# Editing a minibinder against tail completion protein gp17

The target is tail completion protein gp17, from Alphaproteobacteria.

Target sequence: MNSEQGAAGALVSALVTVLREVAGLSQVSDGIPLQAGDAAAVIEAGPETDWGFKGGEGAEVRVAILVTCGGETPARARLLVERTRAAVATIGPDLAGWTLVGLTMLRSRVVREAGPKWIAVVEYRARMMRATVLG

Starting binder: SLEERIAEIRRKLREKGLPAALEALERMVREFRAAERREGSPGEAAAARERLERAVQFLENAPPSMSGEEIADELRQLNERFARAARAAQQ

The two are predicted to dock like this:
Amino acid sequence: MNSEQGAAGALVSALVTVLREVAGLSQVSDGIPLQAGDAAAVIEAGPETDWGFKGGEGAEVRVAILVTCGGETPARARLLVERTRAAVATIGPDLAGWTLVGLTMLRSRVVREAGPKWIAVVEYRARMMRATVLG
Amino acid sequence: SLEERIAEIRRKLREKGLPAALEALERMVREFRAAERREGSPGEAAAARERLERAVQFLENAPPSMSGEEIADELRQLNERFARAARAAQQ
């Protein structure tokens, strides 16, 4: 484990790990990959801001998970979103030197991309505090 | 000691008038004490103590702008996340 990882990096690493276990996702990447396959999830870390913890030991991180897949209807995308949310609910509590205190879904939507493809965007807000040296 | 830290937090939460946060803390304390009383489950008590320790750390450092409801929600999520991890580790 990289004990000097920032909050966003720690969160993304944990998300990659759990999302790679999601049935029906063939690809999971940190950021947009050079080549995206069908049924792929892309994790994009958004803003990291100070959570206002005493001593600066807290962080708030926005993250988006983009799920793309083919299909004539959004049914497959919706299924993958439900599986993604279930996997996300399992991360933590310890994330590479951080404690994940809260993880809140902000929004979820599915839209048609060009052709017979769908993109789902699931956005989360994570609130994290740096783990103490002893615990 | 953890007991002293909890006592101080109780005083602070009462002084600030945050009953939702106080109730959430007291629930975790009750869970820990119940786990202590159950014979033959020392791992359960240790796990409950660990999540109570992290809850105490959060409460000691939480931004002063957080509402009692926000604090209670964060404590609920923290408690569930640790409890889930403890169950998974025992299987």

All structures and binding outcomes here are computed predictions, not measurements.

## E74→Y and R81→L

What happens when the binder's helix 4 gives up two charges through E74→Y and R81→L? Predicted affinity falls steeply. E74 had a salt bridge to target R127, and both original residues hydrogen-bonded to the target's backbone. The variant cannot be placed reliably, and either edit could be responsible.

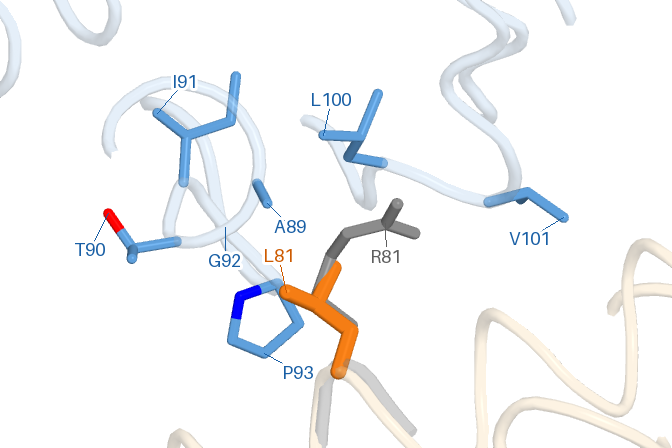
R81→L overlaid on the earlier pose near target P93, L100 and V101, with the old side chain gray, the new one orange and the target blue. These views use one predicted model apiece and draw its polar contacts as dashes; a bond that most other predictions lack is treated as absent in the text.

## R54→N and F58→E

How does helix 3 respond to R54→N with F58→E? The modelled interaction gets much weaker, with no dependable pose. R54 paired with target D94, while F58 lay against target W51, F53, V101 and M129. A charge in that hydrophobic patch is probably costly, though this pair does not isolate it.

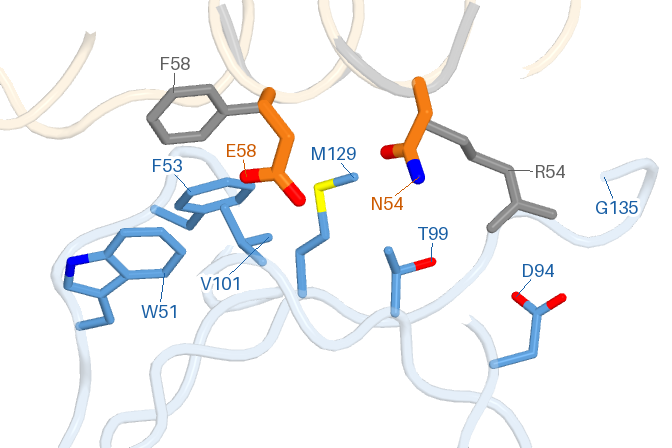
R54→N and F58→E overlaid on the earlier pose near target W51, D94, V101 and M129.

## P63→V

What does P63→V do at the end of helix 3? Predicted affinity rises, making this the best design so far. Proline touched target W51, G52 and F53, yet valine has no lasting contact. The benefit may come from neighbours settling differently: binder N61, M66 and E74 gain packing against target W51, R127 and G102, respectively. Binder E50 also no longer sits near the like charge of target D94, although binder R54 loses its hydrogen bond to target T99.

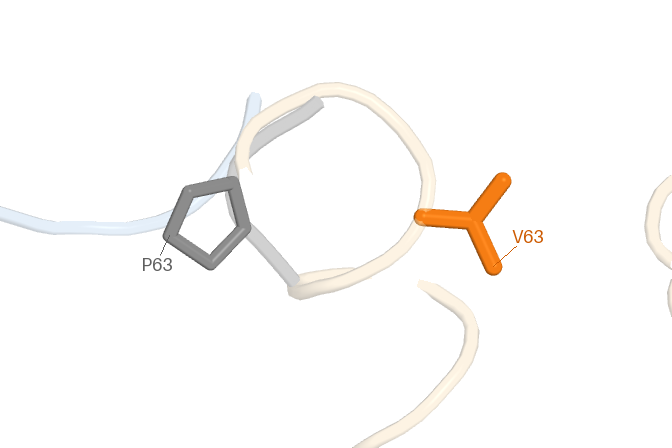
P63→V with the old binder overlaid on the new pose and no target residue near enough to draw.

## E74→M and R84→F

With V63 carried forward, what follows from E74→M and R84→F in helix 4? The modelled interaction gets far weaker. M74 touches target W51, V101 and R127 but cannot form glutamate's salt bridges to target R125 and R127. F84 meets target T90 as arginine did. Lost charge pairing is the likelier cause, though neither edit is tested alone.

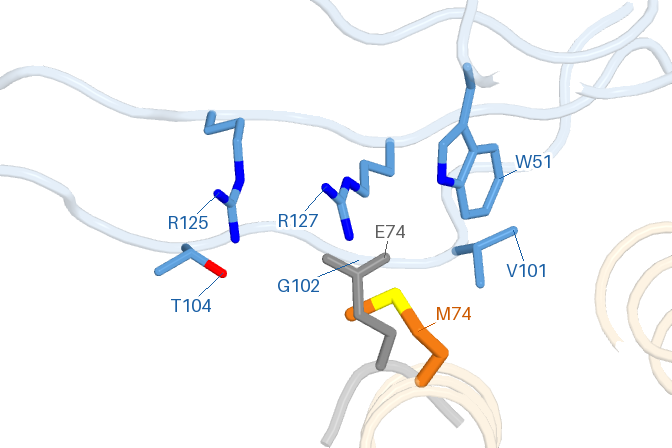
E74→M beside target W51, V101, R125 and R127.

## E50→V and E60→V

Does it matter if helix 3 takes E50→V and E60→V? Yes: predicted affinity falls sharply, and the binder's placement becomes uncertain. The contacts do not explain this, since E50 had no steady partner and E60 only grazed target F53. Valine's poor fit to helices may contribute.

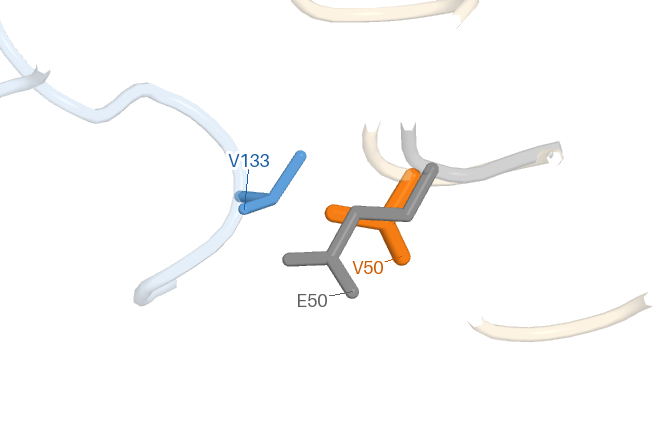
E50→V overlaid on the earlier pose near target V133.

## M66→K and L78→F

What about M66→K in the loop before helix 4, with L78→F in that helix? The modelled interaction gets much weaker, and no clear pose emerges. M66 rested against target W51 and R127, and L78 against target V101. Lysine might repel R127, or the larger ring might fit poorly.

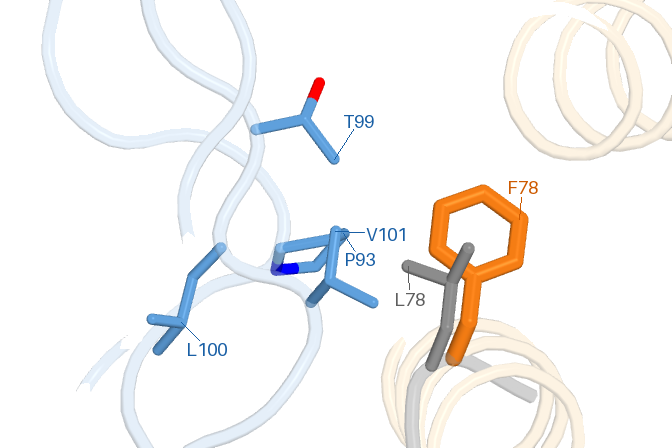
L78→F overlaid on the earlier pose near target T99, L100 and V101.

## Q77→I

How does Q77→I fare in helix 4? This edit alone makes predicted affinity fall a long way, leaving no trustworthy pose. Glutamine lay against target G102 and hydrogen-bonded to target T104 and the backbone of L103. Isoleucine's side chain cannot make such bonds, suggesting that this strand needs a polar partner.

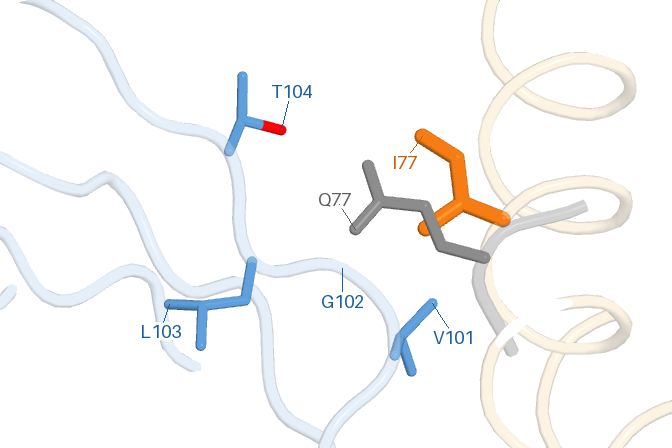
Q77→I beside target G102, L103 and T104.

## N61→L

Does N61→L, late in helix 3, make a difference? Predicted affinity stays about level, and the edit is not kept. Asparagine touched target W51 and G52. Leucine reaches target W51, E57 and M129, and its backbone hydrogen-bonds to that of target F53. Broader contact does not guarantee a gain.

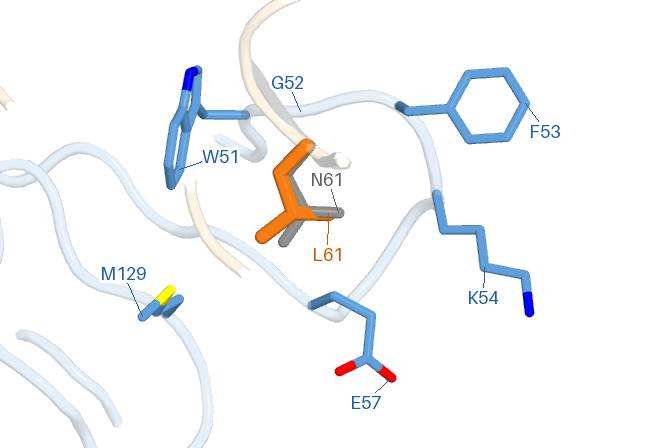
N61→L among target W51, G52, F53, E57 and M129.

## F58→M and S65→D

What comes of F58→M in helix 3 and S65→D in the following loop? A large fall in predicted affinity results. M58 keeps target V101 and M129 but loses W51, which S65 also brushed; D65 has no steady partner. The aromatic contact with W51 may matter, but its loss cannot be separated from the added charge.

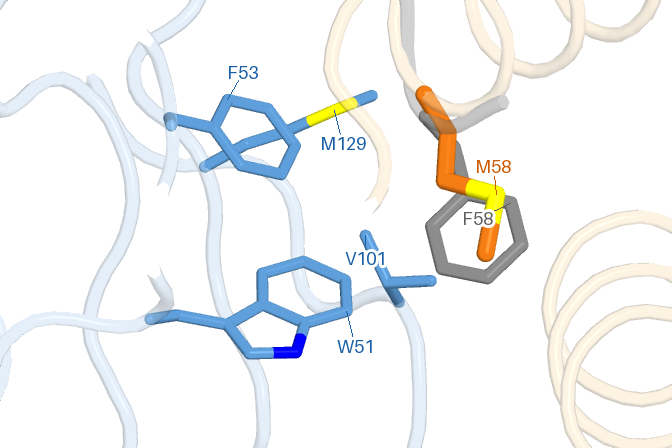
F58→M beside target W51, V101 and M129.

## S65→T and R81→F

Suppose the loop takes S65→T while helix 4 takes R81→F? The modelled interaction gets far weaker, with no reliable placement. S65 only skimmed target W51, whereas R81 hydrogen-bonded to the backbone of target L100 and V101. A phenyl ring cannot replace those bonds, making it the likelier, though unproven, cause.

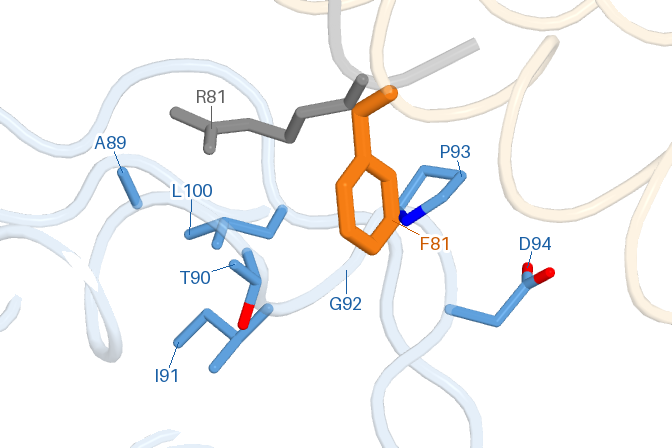
R81→F overlaid on the earlier pose near target I91, P93 and L100.

## A34→G and N61→M

Where do A34→G in helix 2 and N61→M in helix 3 lead? The modelled interaction gets stronger, and both edits join V63 in the best design so far. Position 34 has no steady target contact before or after. M61 keeps asparagine's contacts with target W51 and G52, adds E57 and M129, and forms a backbone hydrogen bond with target F53. Flexible methionine may fit better than leucine, which lost G52, but A34→G could also contribute.

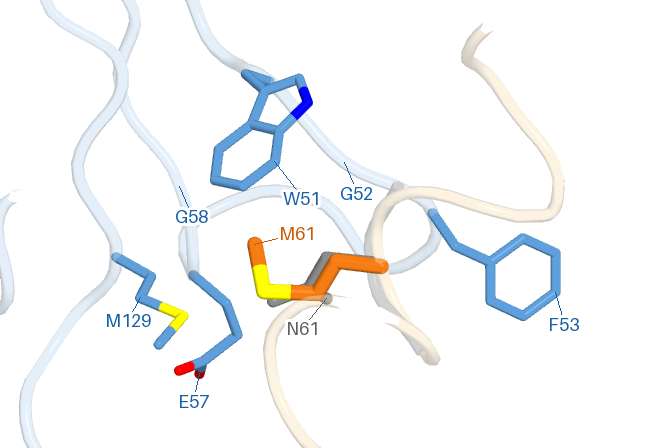
N61→M among target W51, G52, F53, E57 and M129.

## Q57→E

What is the effect of Q57→E, an amide-to-acid swap in helix 3? Predicted affinity falls heavily. The residue still touches target M129 but loses its hydrogen bond to the backbone of target R130, plausibly because glutamate lacks glutamine's donor group. The salt bridge from binder R54 to target D94 also disappears.

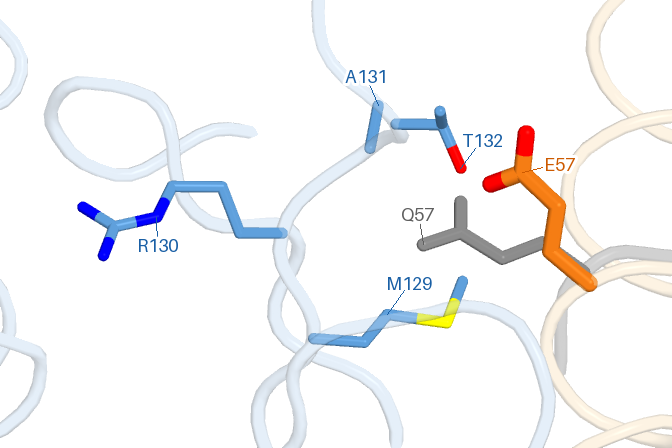
Q57→E beside target M129 and R130.

## R81→H

How does helix 4 take R81→H? The modelled interaction gets weaker. Histidine retains contact with target P93 and L100 and a hydrogen bond to the V101 backbone, but loses arginine's bonds to the I91 and L100 backbones. It is probably too short to span these sites.

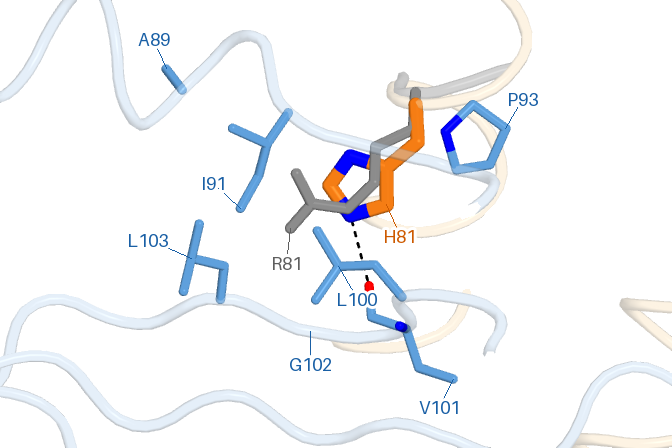
R81→H beside target I91, P93, L100 and V101.

## F82→E

And what of F82→E, one residue along? Here predicted affinity falls. Both side chains touch target P93, but a carboxylate is presumably a poorer partner for proline's nonpolar ring. Binder R81 also loses its bond to the backbone of target I91.

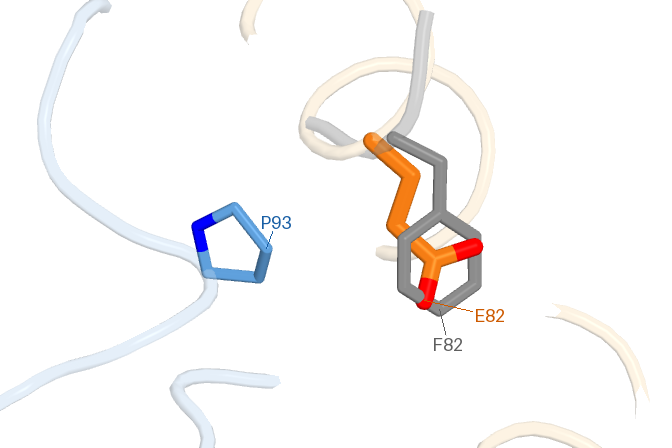
F82→E beside target P93.

## R54→K

What changes with R54→K, which keeps a positive charge in helix 3? The modelled interaction is essentially unchanged, so arginine stays. Lysine trades the salt bridge to target D94 for contact with target M129, while binder M61 gains target G56. That bridge therefore appears replaceable.

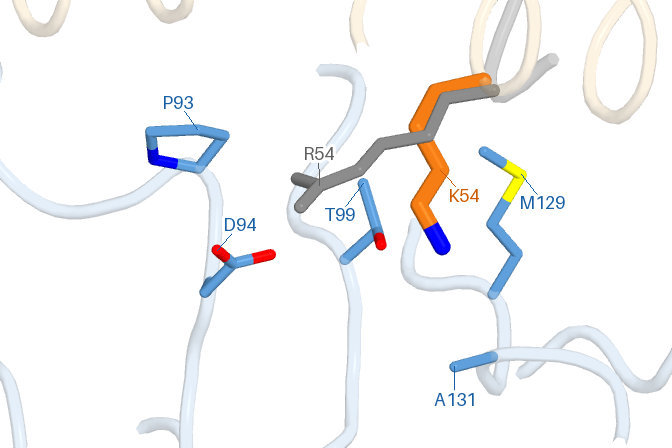
R54→K near target D94, T99 and M129.

## R81→M

How does R81→M, long but uncharged, serve helix 4? Predicted affinity falls steeply. Methionine lies against target P93, L100 and V101 but makes none of arginine's hydrogen bonds to the target backbone. Histidine kept the V101 bond and suffered less, which suggests that these bonds matter more than packing alone.

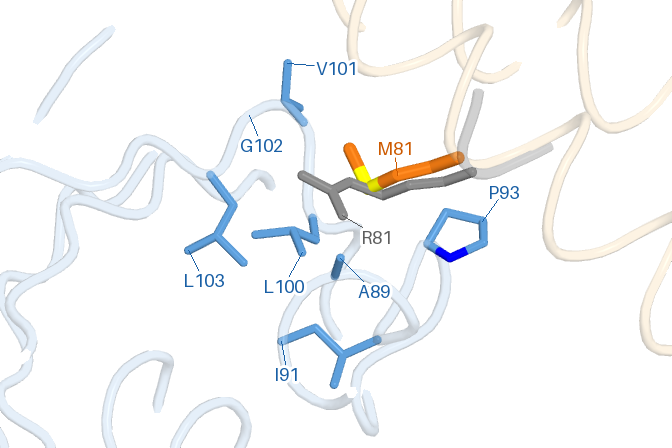
R81→M beside target I91, P93, L100 and V101.

## Q57→V and R81→Y

What if Q57→V in helix 3 accompanies R81→Y in helix 4? The modelled interaction gets much weaker, and the pose is unresolved. Q57 bonded to the target backbone at R130, and R81 at I91, L100 and V101. Valine's side chain has no donor and tyrosine hardly mimics arginine, so both anchors may be lost.

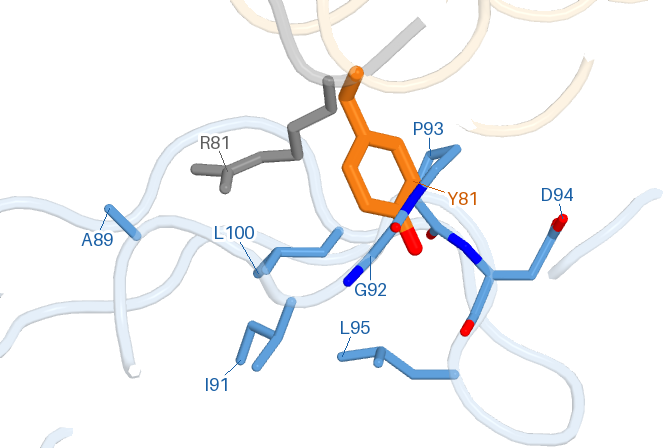
R81→Y overlaid on the earlier pose near target I91, P93 and L100.

## L78→F and R84→K

How do L78→F and R84→K play out in helix 4? Together they make predicted affinity fall sharply. Position 78 switches from target V101 to T99, while position 84 leaves target T90 and only brushes A89. Both variants containing F78 fare badly, hinting that the ring is too bulky, but neither isolates it.

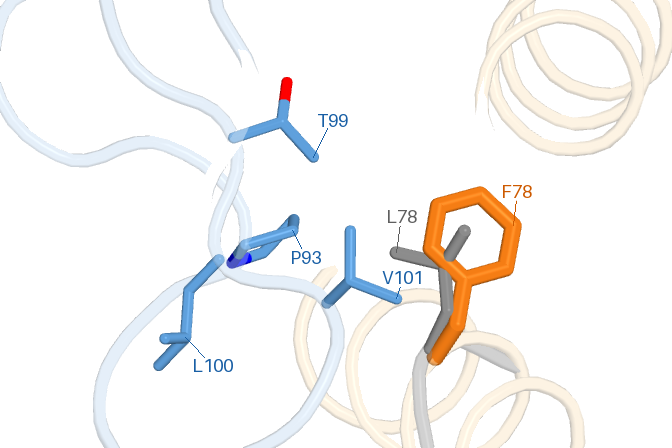
L78→F beside target P93, T99 and V101.

## What this target wants from a binder

The best design overall carries A34→G, N61→M and P63→V, and has higher predicted affinity than the start.

Final binder: SLEERIAEIRRKLREKGLPAALEALERMVREFRGAERREGSPGEAAAARERLERAVQFLEMAVPSMSGEEIADELRQLNERFARAARAAQQ

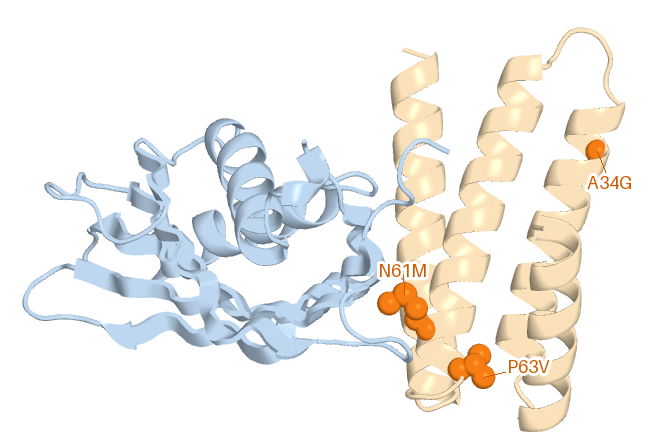
The final complex, with the target pale blue, the binder pale orange and the side chains changed by A34→G, N61→M and P63→V as orange spheres.

The predictions favor hydrogen-bond donors on helices 3 and 4 that reach the target's backbone: binder Q57 to target R130, Q77 to L103, and R81 to I91, L100 and V101. Single edits give the clearest support for these positions.

They also favor nonpolar side chains at binder 58, 61 and 66 around target W51, leucine at 78 against target V101, and phenylalanine at 82 against target P93. Acidic binder E70 and E74 complement target R127. Much of this rests on paired edits, and E70 is untested. Valine is preferred to proline at binder 63, while 54 accepts arginine or lysine.

The predictions argue against hydrophobic replacements for the donors and acids at binder 57 or 82. Less certainly, they disfavor new charges near target W51, a larger ring at binder 78, and valines in place of binder E50 and E60.